Scientist: The target is the RsbRD N-terminal domain of an RsbT co-antagonist protein from a Deltaproteobacteria bacterium: MEDLVINELTAIKTMVIRWKEAYLRDAPLDGGGEFLVEEFREEVTSYVVPYVRRLFENKYLNEAEVSDFLGSCYLQVEELQNALEELEHSWLRIVDKG

The starting binder is a nanobody, numbered sequentially along its chain: QVQLVESGGGVVQPGRSLRLSCAASGSVSTISVMGWYRQAPGKQRELVASIRIDGGKTNYADSVKGRFTISRDNSKNTMYLQMNSLKPEDTAVYYCYARSIDISDIARSTPEAYWGQGTQVTVSS

Structure prediction before any mutation:
Amino acid sequence: MEDLVINELTAIKTMVIRWKEAYLRDAPLDGGGEFLVEEFREEVTSYVVPYVRRLFENKYLNEAEVSDFLGSCYLQVEELQNALEELEHSWLRIVDKG
Amino acid sequence: QVQLVESGGGVVQPGRSLRLSCAASGSVSTISVMGWYRQAPGKQRELVASIRIDGGKTNYADSVKGRFTISRDNSKNTMYLQMNSLKPEDTAVYYCYARSIDISDIARSTPEAYWGQGTQVTVSS
């Protein structure tokens, strides 16, 4: 894998992490988190997958490198889901004790 | 920056219809999805309907499927929610929602969420 390609993938991965953080920061505390996880998944599918697929089609990446990179991006979607579930559980505890 | 302004809420009898409007202004070319959420007192905020700008894919909550229709007028940057056969359980504050992503530099973009201030819908005899 060429250094230029590594730099591009690193920038995209950093962007995906930043997207996760933005979704988490903007999440309403009073519900709706499941929809945000699906929205984030759709954004990765719509904007990241086609870019990575073009790198594969132009022979900059092999199939294993595509799978590994996309897997790492979709792990961010799972991390958002876990974080939002944690936030919702914390909110429910506060309301129950109030 | 995107601004969202809702209109069309009110008090209606069960079985009647309302149409909500959400006008978007500002950086509207960056909007990737628009939708409606609602929240009744003491309940969690829930998705009602959404529409993706690219491709027009729609999603509906099961509780409104077949009764509500989301649509968009591209020429006016306005989204609509047609609410038919309204029930008392549809009583809530309805919020317009939009998500934006600047696709001109997707690698440096950050998604931004925008919410309207809400419009009250009350279904009561």
């Amino acid at each position: 894998m060429e250094d230029l390609v590594i730099n591009e993938l690193t920038a995209i991965k950093t962007m995906v992490i930043r997207w996760k953080e933005a979704y988490l920061r903007d999440a309403p505390l009073d519900g709706g988190g499941e929809f945000l996880v699906e929205e984030f998944r759709e954004e990765v599918t719509s904007y990241v997958v086609p870019y990575v697929r073009r790198l594969f089609e132009n022979k900059y990446l092999n199939e294993a490198e595509v799978s590994d990179f996309l897997g790492s991006c979709y792990l961010q979607v799972e991390e958002l889901q876990n974080a939002l579930e944690e936030l919702e559980h914390s909110w429910l505890r506060i309301v129950d004790k109030g | 920056q995107v601004q969202l302004v809702e209109s069309g809420g009110g008090v209606v009898q069960p079985g009647r219809s309302l149409r909500l409007s959400c006008a978007a202004s500002g950086s509207v070319s960056t909007i990737s999805v628009m939708g409606w959420y609602r929240q009744a007192p003491g309940k969690q905020r829930e998705l009602v309907a959404s529409i993706r700008i690219d491709g027009g894919k729609t999603n509906y909550a099961d509780s409104v499927k077949g009764r509500f229709t989301i649509s968009r007028d591209n020429s006016k940057n306005t989204m609509y929610l047609q609410m038919n056969s309204l029930k008392p359980e549809d009583t809530a504050v309805y919020y317009c929602y939009a998500r934006s992503i600047d696709i001109s530099d997707i690698a440096r973009s950050t998604p931004e969420a925008y919410w309207g201030q809400g419009t009250q819908v009350t279904v009561s005899s």

Where does it sit?

Colleague: On a mostly helical surface. CDR3 covers the target's Arg18, Trp19, Tyr23 and Tyr47 and reaches the acidic Asp26, Glu39 and Glu43. The framework meets the target's Phe35 and the loop around Asp30. However plausible, all the structures and binding effects here are computed, not measured.

Scientist: I only have budget for variants that improve predicted binding. Does Y97S qualify?

Colleague: It doesn't; predicted binding drops sharply. Tyr97 in CDR3 lies against the target's Glu39 and hydrogen-bonds to it. With serine, no reliable pose emerges, perhaps because so small a side chain leaves a gap.

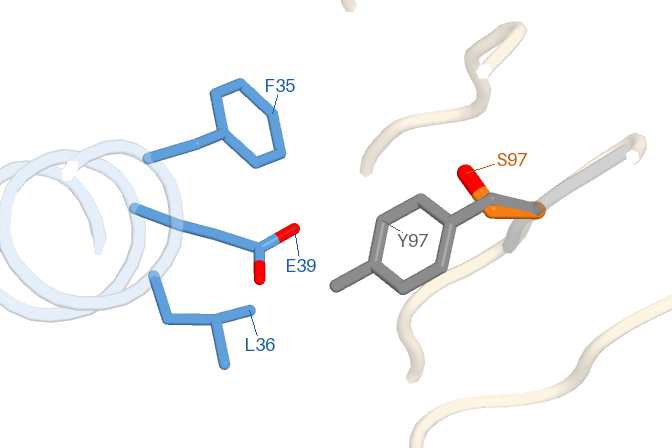
Y97S laid onto the parent's pose near target Phe35, Leu36 and Glu39, with the old side chain gray, the new one orange and target residues blue. Here and below, any dashes link polar atoms that lie close in one sampled model; the text follows the consensus of the predictions, so the two can differ.

Scientist: Is R99Y bad news for binding?

Colleague: Yes, very bad news in the prediction. Arg99 in CDR3 rests on the target's Tyr23 and forms salt bridges with Asp26 and Glu39. Neutral tyrosine cannot balance those acids, which may be why the pose becomes uncertain.

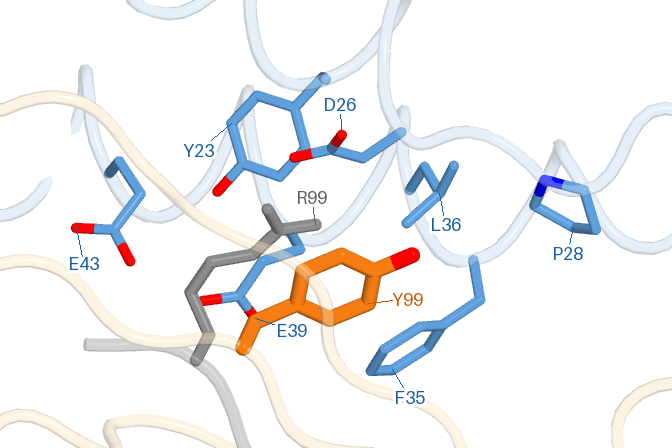
R99Y with target residues including Tyr23, Asp26 and Glu39.

Scientist: Does Y97W+R99Y retain, exceed or fall short of the parent's binding?

Colleague: It is predicted to fall far short. Both residues normally grip the target's Glu39, and the variant has no dependable pose. R99Y does similar harm alone, so tryptophan's own effect is unclear.

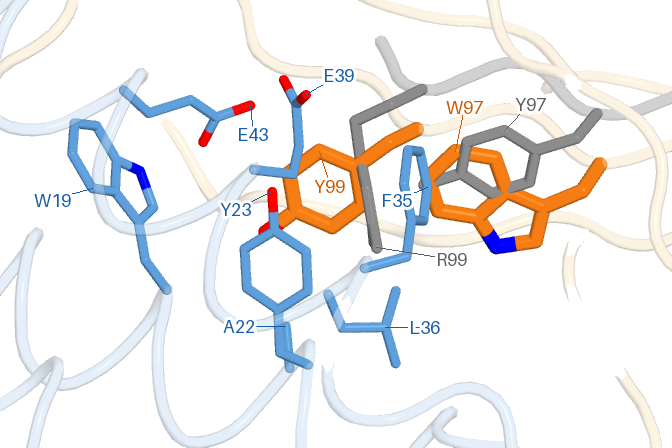
Y97W+R99Y with target residues including Tyr23, Phe35 and Glu39.

Scientist: Does S50G earn a place in the budget?

Colleague: It doesn't; predicted binding is flat. Ser50 in CDR2 touches the target's Phe35, while glycine makes no lasting contact. The binder's Arg52 gains packing on Glu42, and framework hydrogen bonds to Asp30 and Glu88 disappear. The serine seems dispensable.

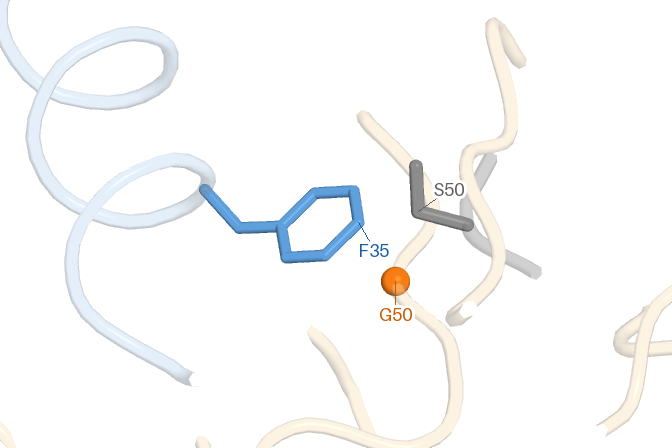
S50G beside target Phe35.

Scientist: Should I expect bad news from R99P?

Colleague: Yes, a large predicted loss, with no trustworthy pose. Proline lacks the charge that pairs with the target's Asp26 and Glu39, and it may also distort the CDR3 backbone.

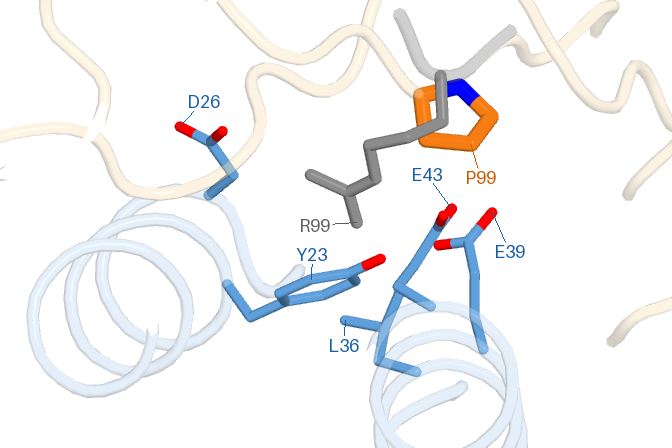
R99P laid onto the parent's pose near target Tyr23, Asp26 and Glu39.

Scientist: How does Y97Q measure up to the parent?

Colleague: It falls short in the prediction, and its placement is uncertain. Glutamine could hydrogen-bond to the target's Glu39 as tyrosine does, so that ability alone seems insufficient. The flat ring may matter.

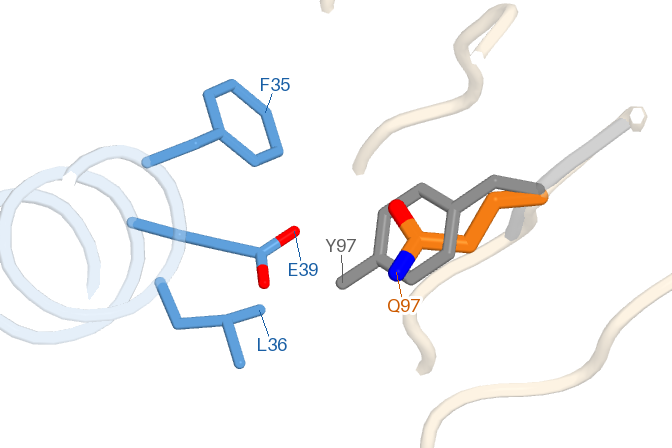
Y97Q laid onto the parent's pose near target Phe35, Leu36 and Glu39.

Scientist: Would Y97T+E112Q qualify as an improvement?

Colleague: No, predicted binding goes down. Glu112 in CDR3 sits near the target's Asp26, so neutralizing it should ease repulsion, but threonine removes the ring against Glu39. No clear pose results, and the two effects cannot be separated.

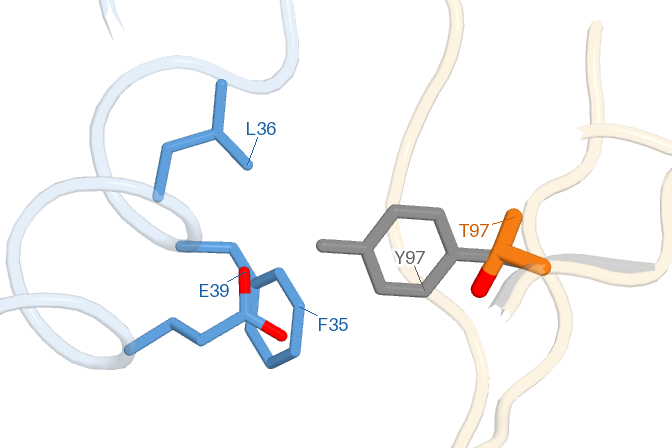
Y97T, from Y97T+E112Q, laid onto the parent's pose near target Phe35, Leu36 and Glu39.

Scientist: Is I101R bad news?

Colleague: Neither good nor bad, by prediction. Ile101 in CDR3 packs against the target's Glu43 and Tyr47. Arginine keeps Tyr47, reaches Trp19 and forms a salt bridge with Glu43. Losses elsewhere may offset this, including the binder's Ile103 leaving Tyr47 and Ser109 losing its backbone bond to Arg18.

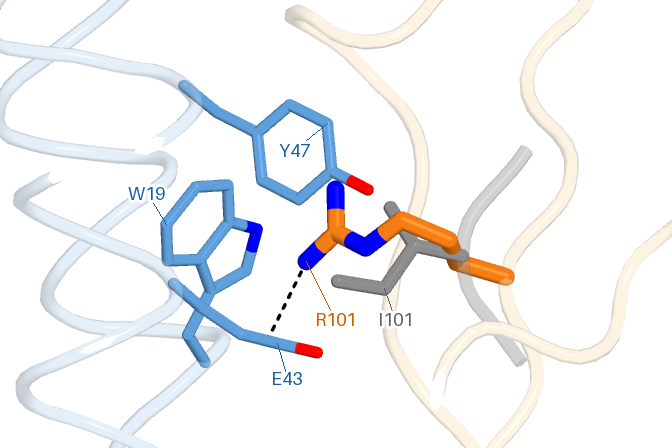
I101R with target Trp19, Glu43 and Tyr47.

Scientist: Does S109F match, beat or trail the parent?

Colleague: It is predicted to trail badly. Ser109 in CDR3 makes backbone hydrogen bonds with the target's Arg18 and Trp19, plus a side-chain bond to Trp19. Phenylalanine has no hydroxyl and probably crowds this close approach; the model cannot settle on a pose.

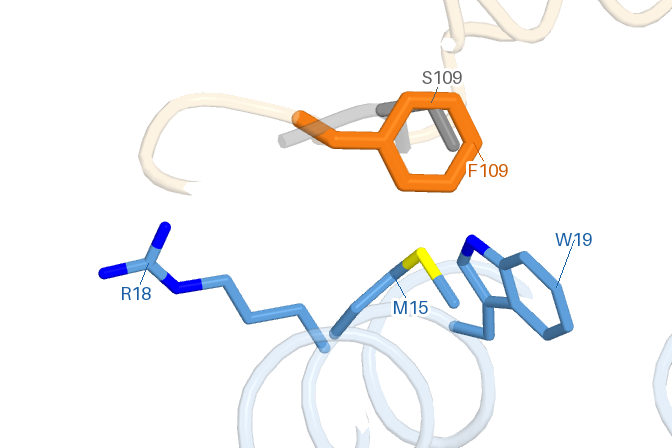
S109F with target Met15, Arg18 and Trp19.

Scientist: Is R99S worth the budget?

Colleague: It isn't; predicted binding falls steeply, without a convincing pose. Aromatic, rigid and small polar replacements all fare alike, suggesting that the target's acids favor arginine's reach and positive charge.

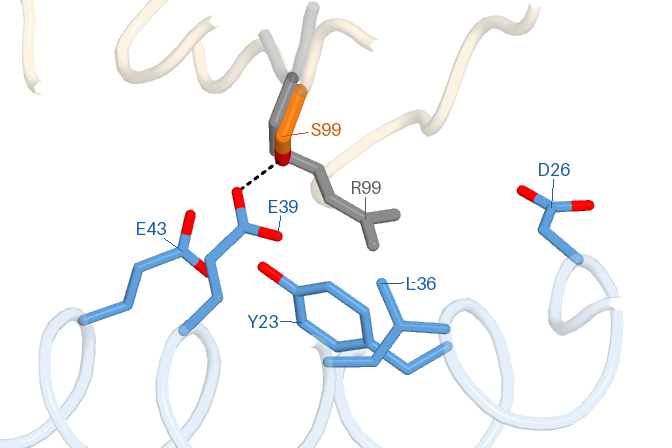
R99S with target residues including Tyr23, Asp26 and Glu39.

Scientist: Does S109P spell trouble?

Colleague: Yes, binding is predicted to weaken, and the pose is unresolved. Proline has neither a hydroxyl nor a backbone NH to offer near the target's Arg18 and Trp19. As with phenylalanine, disrupted hydrogen bonding is a plausible cause.

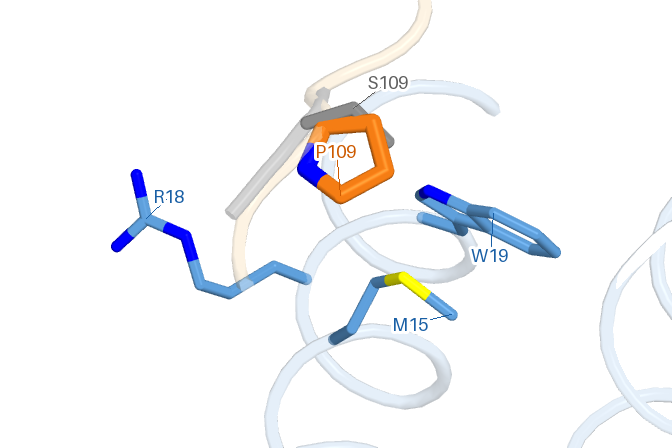
S109P with target Met15, Arg18 and Trp19.

Scientist: Where does R52Y+P111A stand against the parent?

Colleague: It exceeds it in predicted binding and becomes the new parent. In CDR2, Tyr52 trades arginine's salt bridge with the target's Glu43 for packing on Glu42. In CDR3, Ala111 keeps proline's contacts with Trp19 and Tyr23.

Nearby, the binder's Ile106 moves from Trp19 and Tyr47 to Ala11 and Ile12, Ile103 gains Trp19, and Ser109 loses its backbone bond to Trp19. Removing proline may let the loop resettle, but neither mutation can be credited alone.

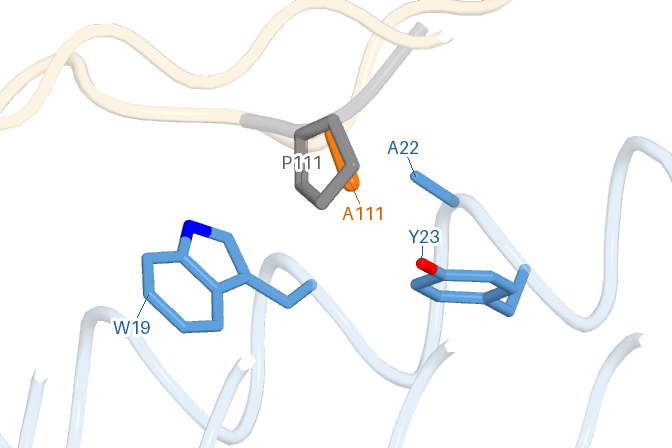
P111A, from R52Y+P111A, with target Trp19, Ala22 and Tyr23.

Scientist: Does I103H qualify for the budget?

Colleague: It qualifies; predicted binding goes up, and it is carried forward. Histidine keeps isoleucine's packing against the target's Trp19 and Tyr47 and adds a hydrogen bond to Glu43. The binder's Asp54 also bonds to Tyr47, while Ile101 leaves it. A polar ring seems to suit this meeting of aromatics and an acid.

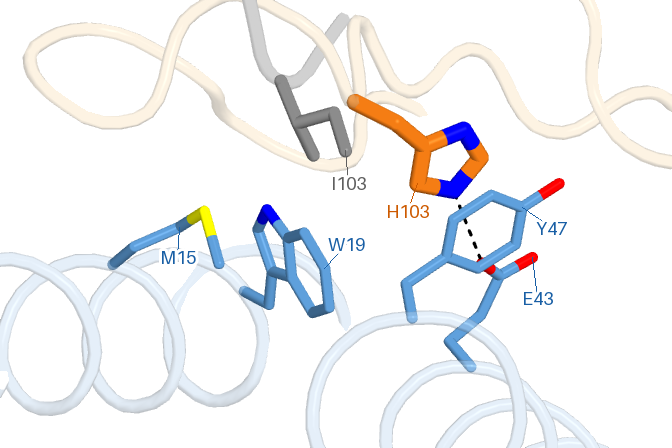
I103H with target Met15, Trp19, Glu43 and Tyr47.

Scientist: Is Y97H+A107D bad news?

Colleague: Neither good nor bad in the prediction, so the parent stays. Tyr97 now contacts the target's Leu36 as well as Glu39, whereas histidine only grazes them. Asp107 in CDR3 keeps alanine's backbone bond to Arg18, and the binder's Arg99 gains packing on Glu39.

Tyrosine's hydrogen bond is apparently not essential here. A smaller ring may suffice, or aspartate near Arg18 may compensate.

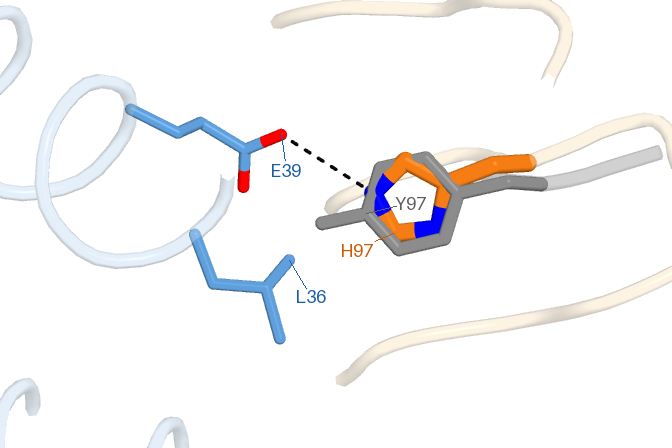
Y97H, from Y97H+A107D, with target Leu36 and Glu39.

Scientist: Does H103F retain, exceed or fall short of the parent's binding?

Colleague: It falls far short, by prediction. Phenylalanine keeps the target's Trp19 and Tyr47 and adds Met15, but cannot hydrogen-bond to Glu43. The binder's Asp54 also loses Tyr47, and Ile106 loses Ile12. Extra nonpolar contact seems a poor substitute for the polar bonds.

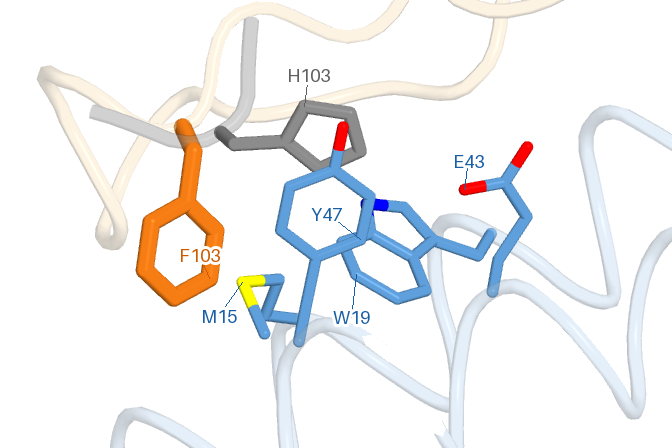
H103F with target Met15, Trp19, Glu43 and Tyr47.

Scientist: Would you spend budget on A113L?

Colleague: Yes; predicted binding rises, making this the parent. Ala113 in CDR3 touches the target's Asp26 and bonds to it through the backbone. Leucine keeps both contacts and reaches Tyr23 and Leu36, probably filling spare hydrophobic space.

The binder's Arg99 gains a hydrogen bond to Tyr23 and a salt bridge with Glu43, although its Ser32 and Asp54 lose their bonds to Glu43 and Tyr47, respectively.

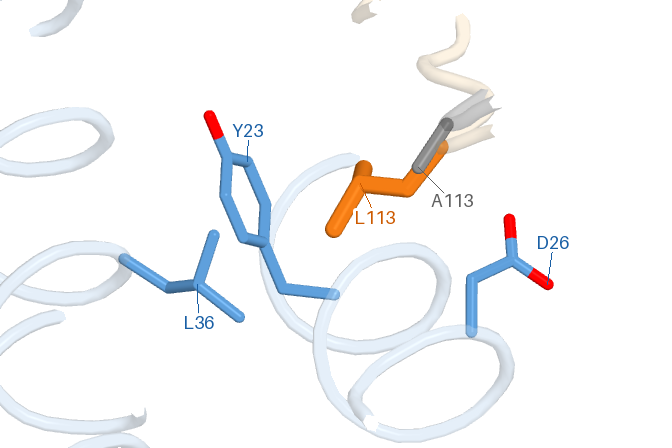
A113L with target Tyr23, Asp26 and Leu36.

Scientist: Is H103V bad news?

Colleague: Yes, the predicted loss is large. Valine still touches the target's Trp19 and Tyr47, but gives up histidine's hydrogen bond to Glu43 and backbone bond to Tyr47. Framework contacts around Asp30 also shift. Losing polar bonds probably contributes, though the earlier isoleucine managed without them, so fit may matter too.

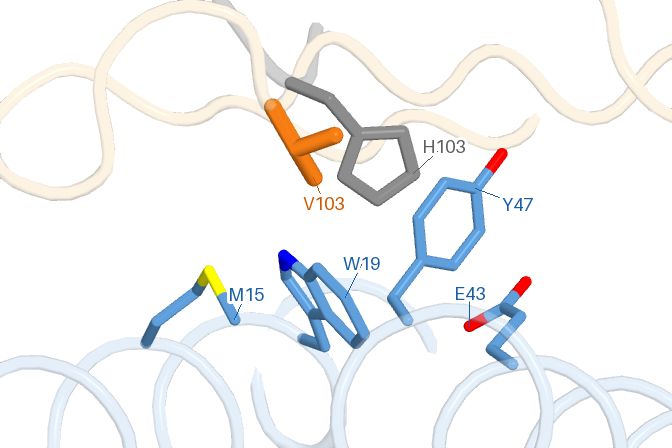
H103V with target Met15, Trp19, Glu43 and Tyr47.

Scientist: How does A107S compare with the parent?

Colleague: It retains about the same predicted binding, so alanine stays. Both residues bond to the target's Arg18 through the backbone, which may explain why the side chain makes little difference.

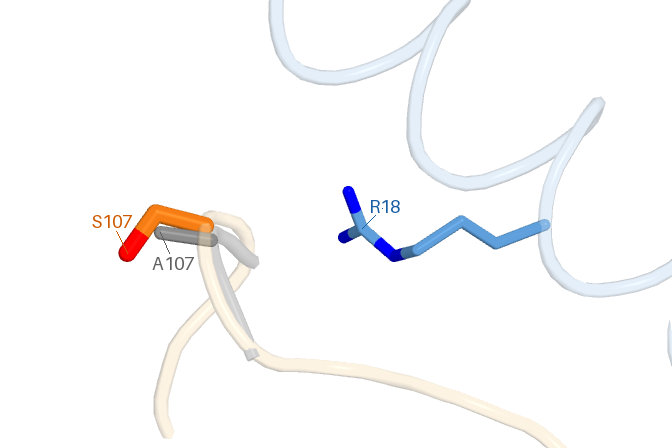
A107S beside target Arg18.

Scientist: Which design is best overall?

Colleague: The one carrying R52Y+I103H+P111A+A113L, predicted to bind far better than the start, with a confidently modelled interface: QVQLVESGGGVVQPGRSLRLSCAASGSVSTISVMGWYRQAPGKQRELVASIYIDGGKTNYADSVKGRFTISRDNSKNTMYLQMNSLKPEDTAVYYCYARSIDHSDIARSTAELYWGQGTQVTVSS

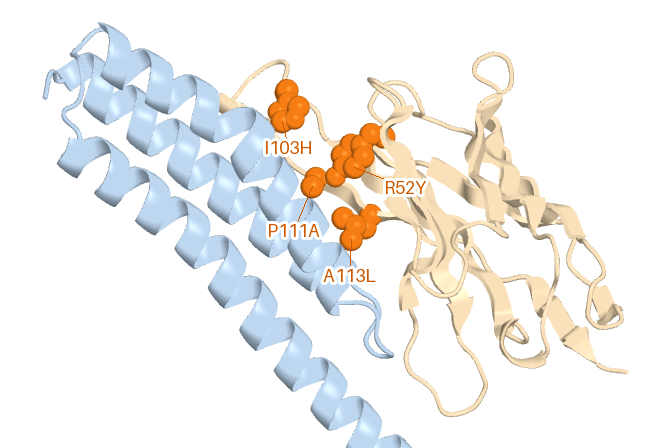
The final complex, with the target pale blue, the binder pale orange and side chains that differ from the start as orange spheres.

Scientist: What does this target want from a binder?

Colleague: The predictions favor a CDR3 that combines polar anchors with close packing. They favor arginine at binder position 99 against the target's Glu39 and Glu43, and histidine at 103, bonding to Glu43 beside Trp19 and Tyr47. Position 109 suits a small hydrogen-bonding serine near Arg18 and Trp19, and 113 suits leucine against Tyr23 and Leu36. Tyrosine is the best-supported choice at 97, while Tyr52 and Ala111 are supported only as a pair.

The binder's framework completes the interface, with Arg45 on the target's Asp30 loop and Leu47 on Phe35. Binder positions 50, 101 and 107 tolerate the changes tried, without a predicted gain. The predictions argue against removing the charge at 99, putting small or flexible polar residues at 97, placing phenylalanine or proline at 109, or swapping His103 for a purely nonpolar side chain.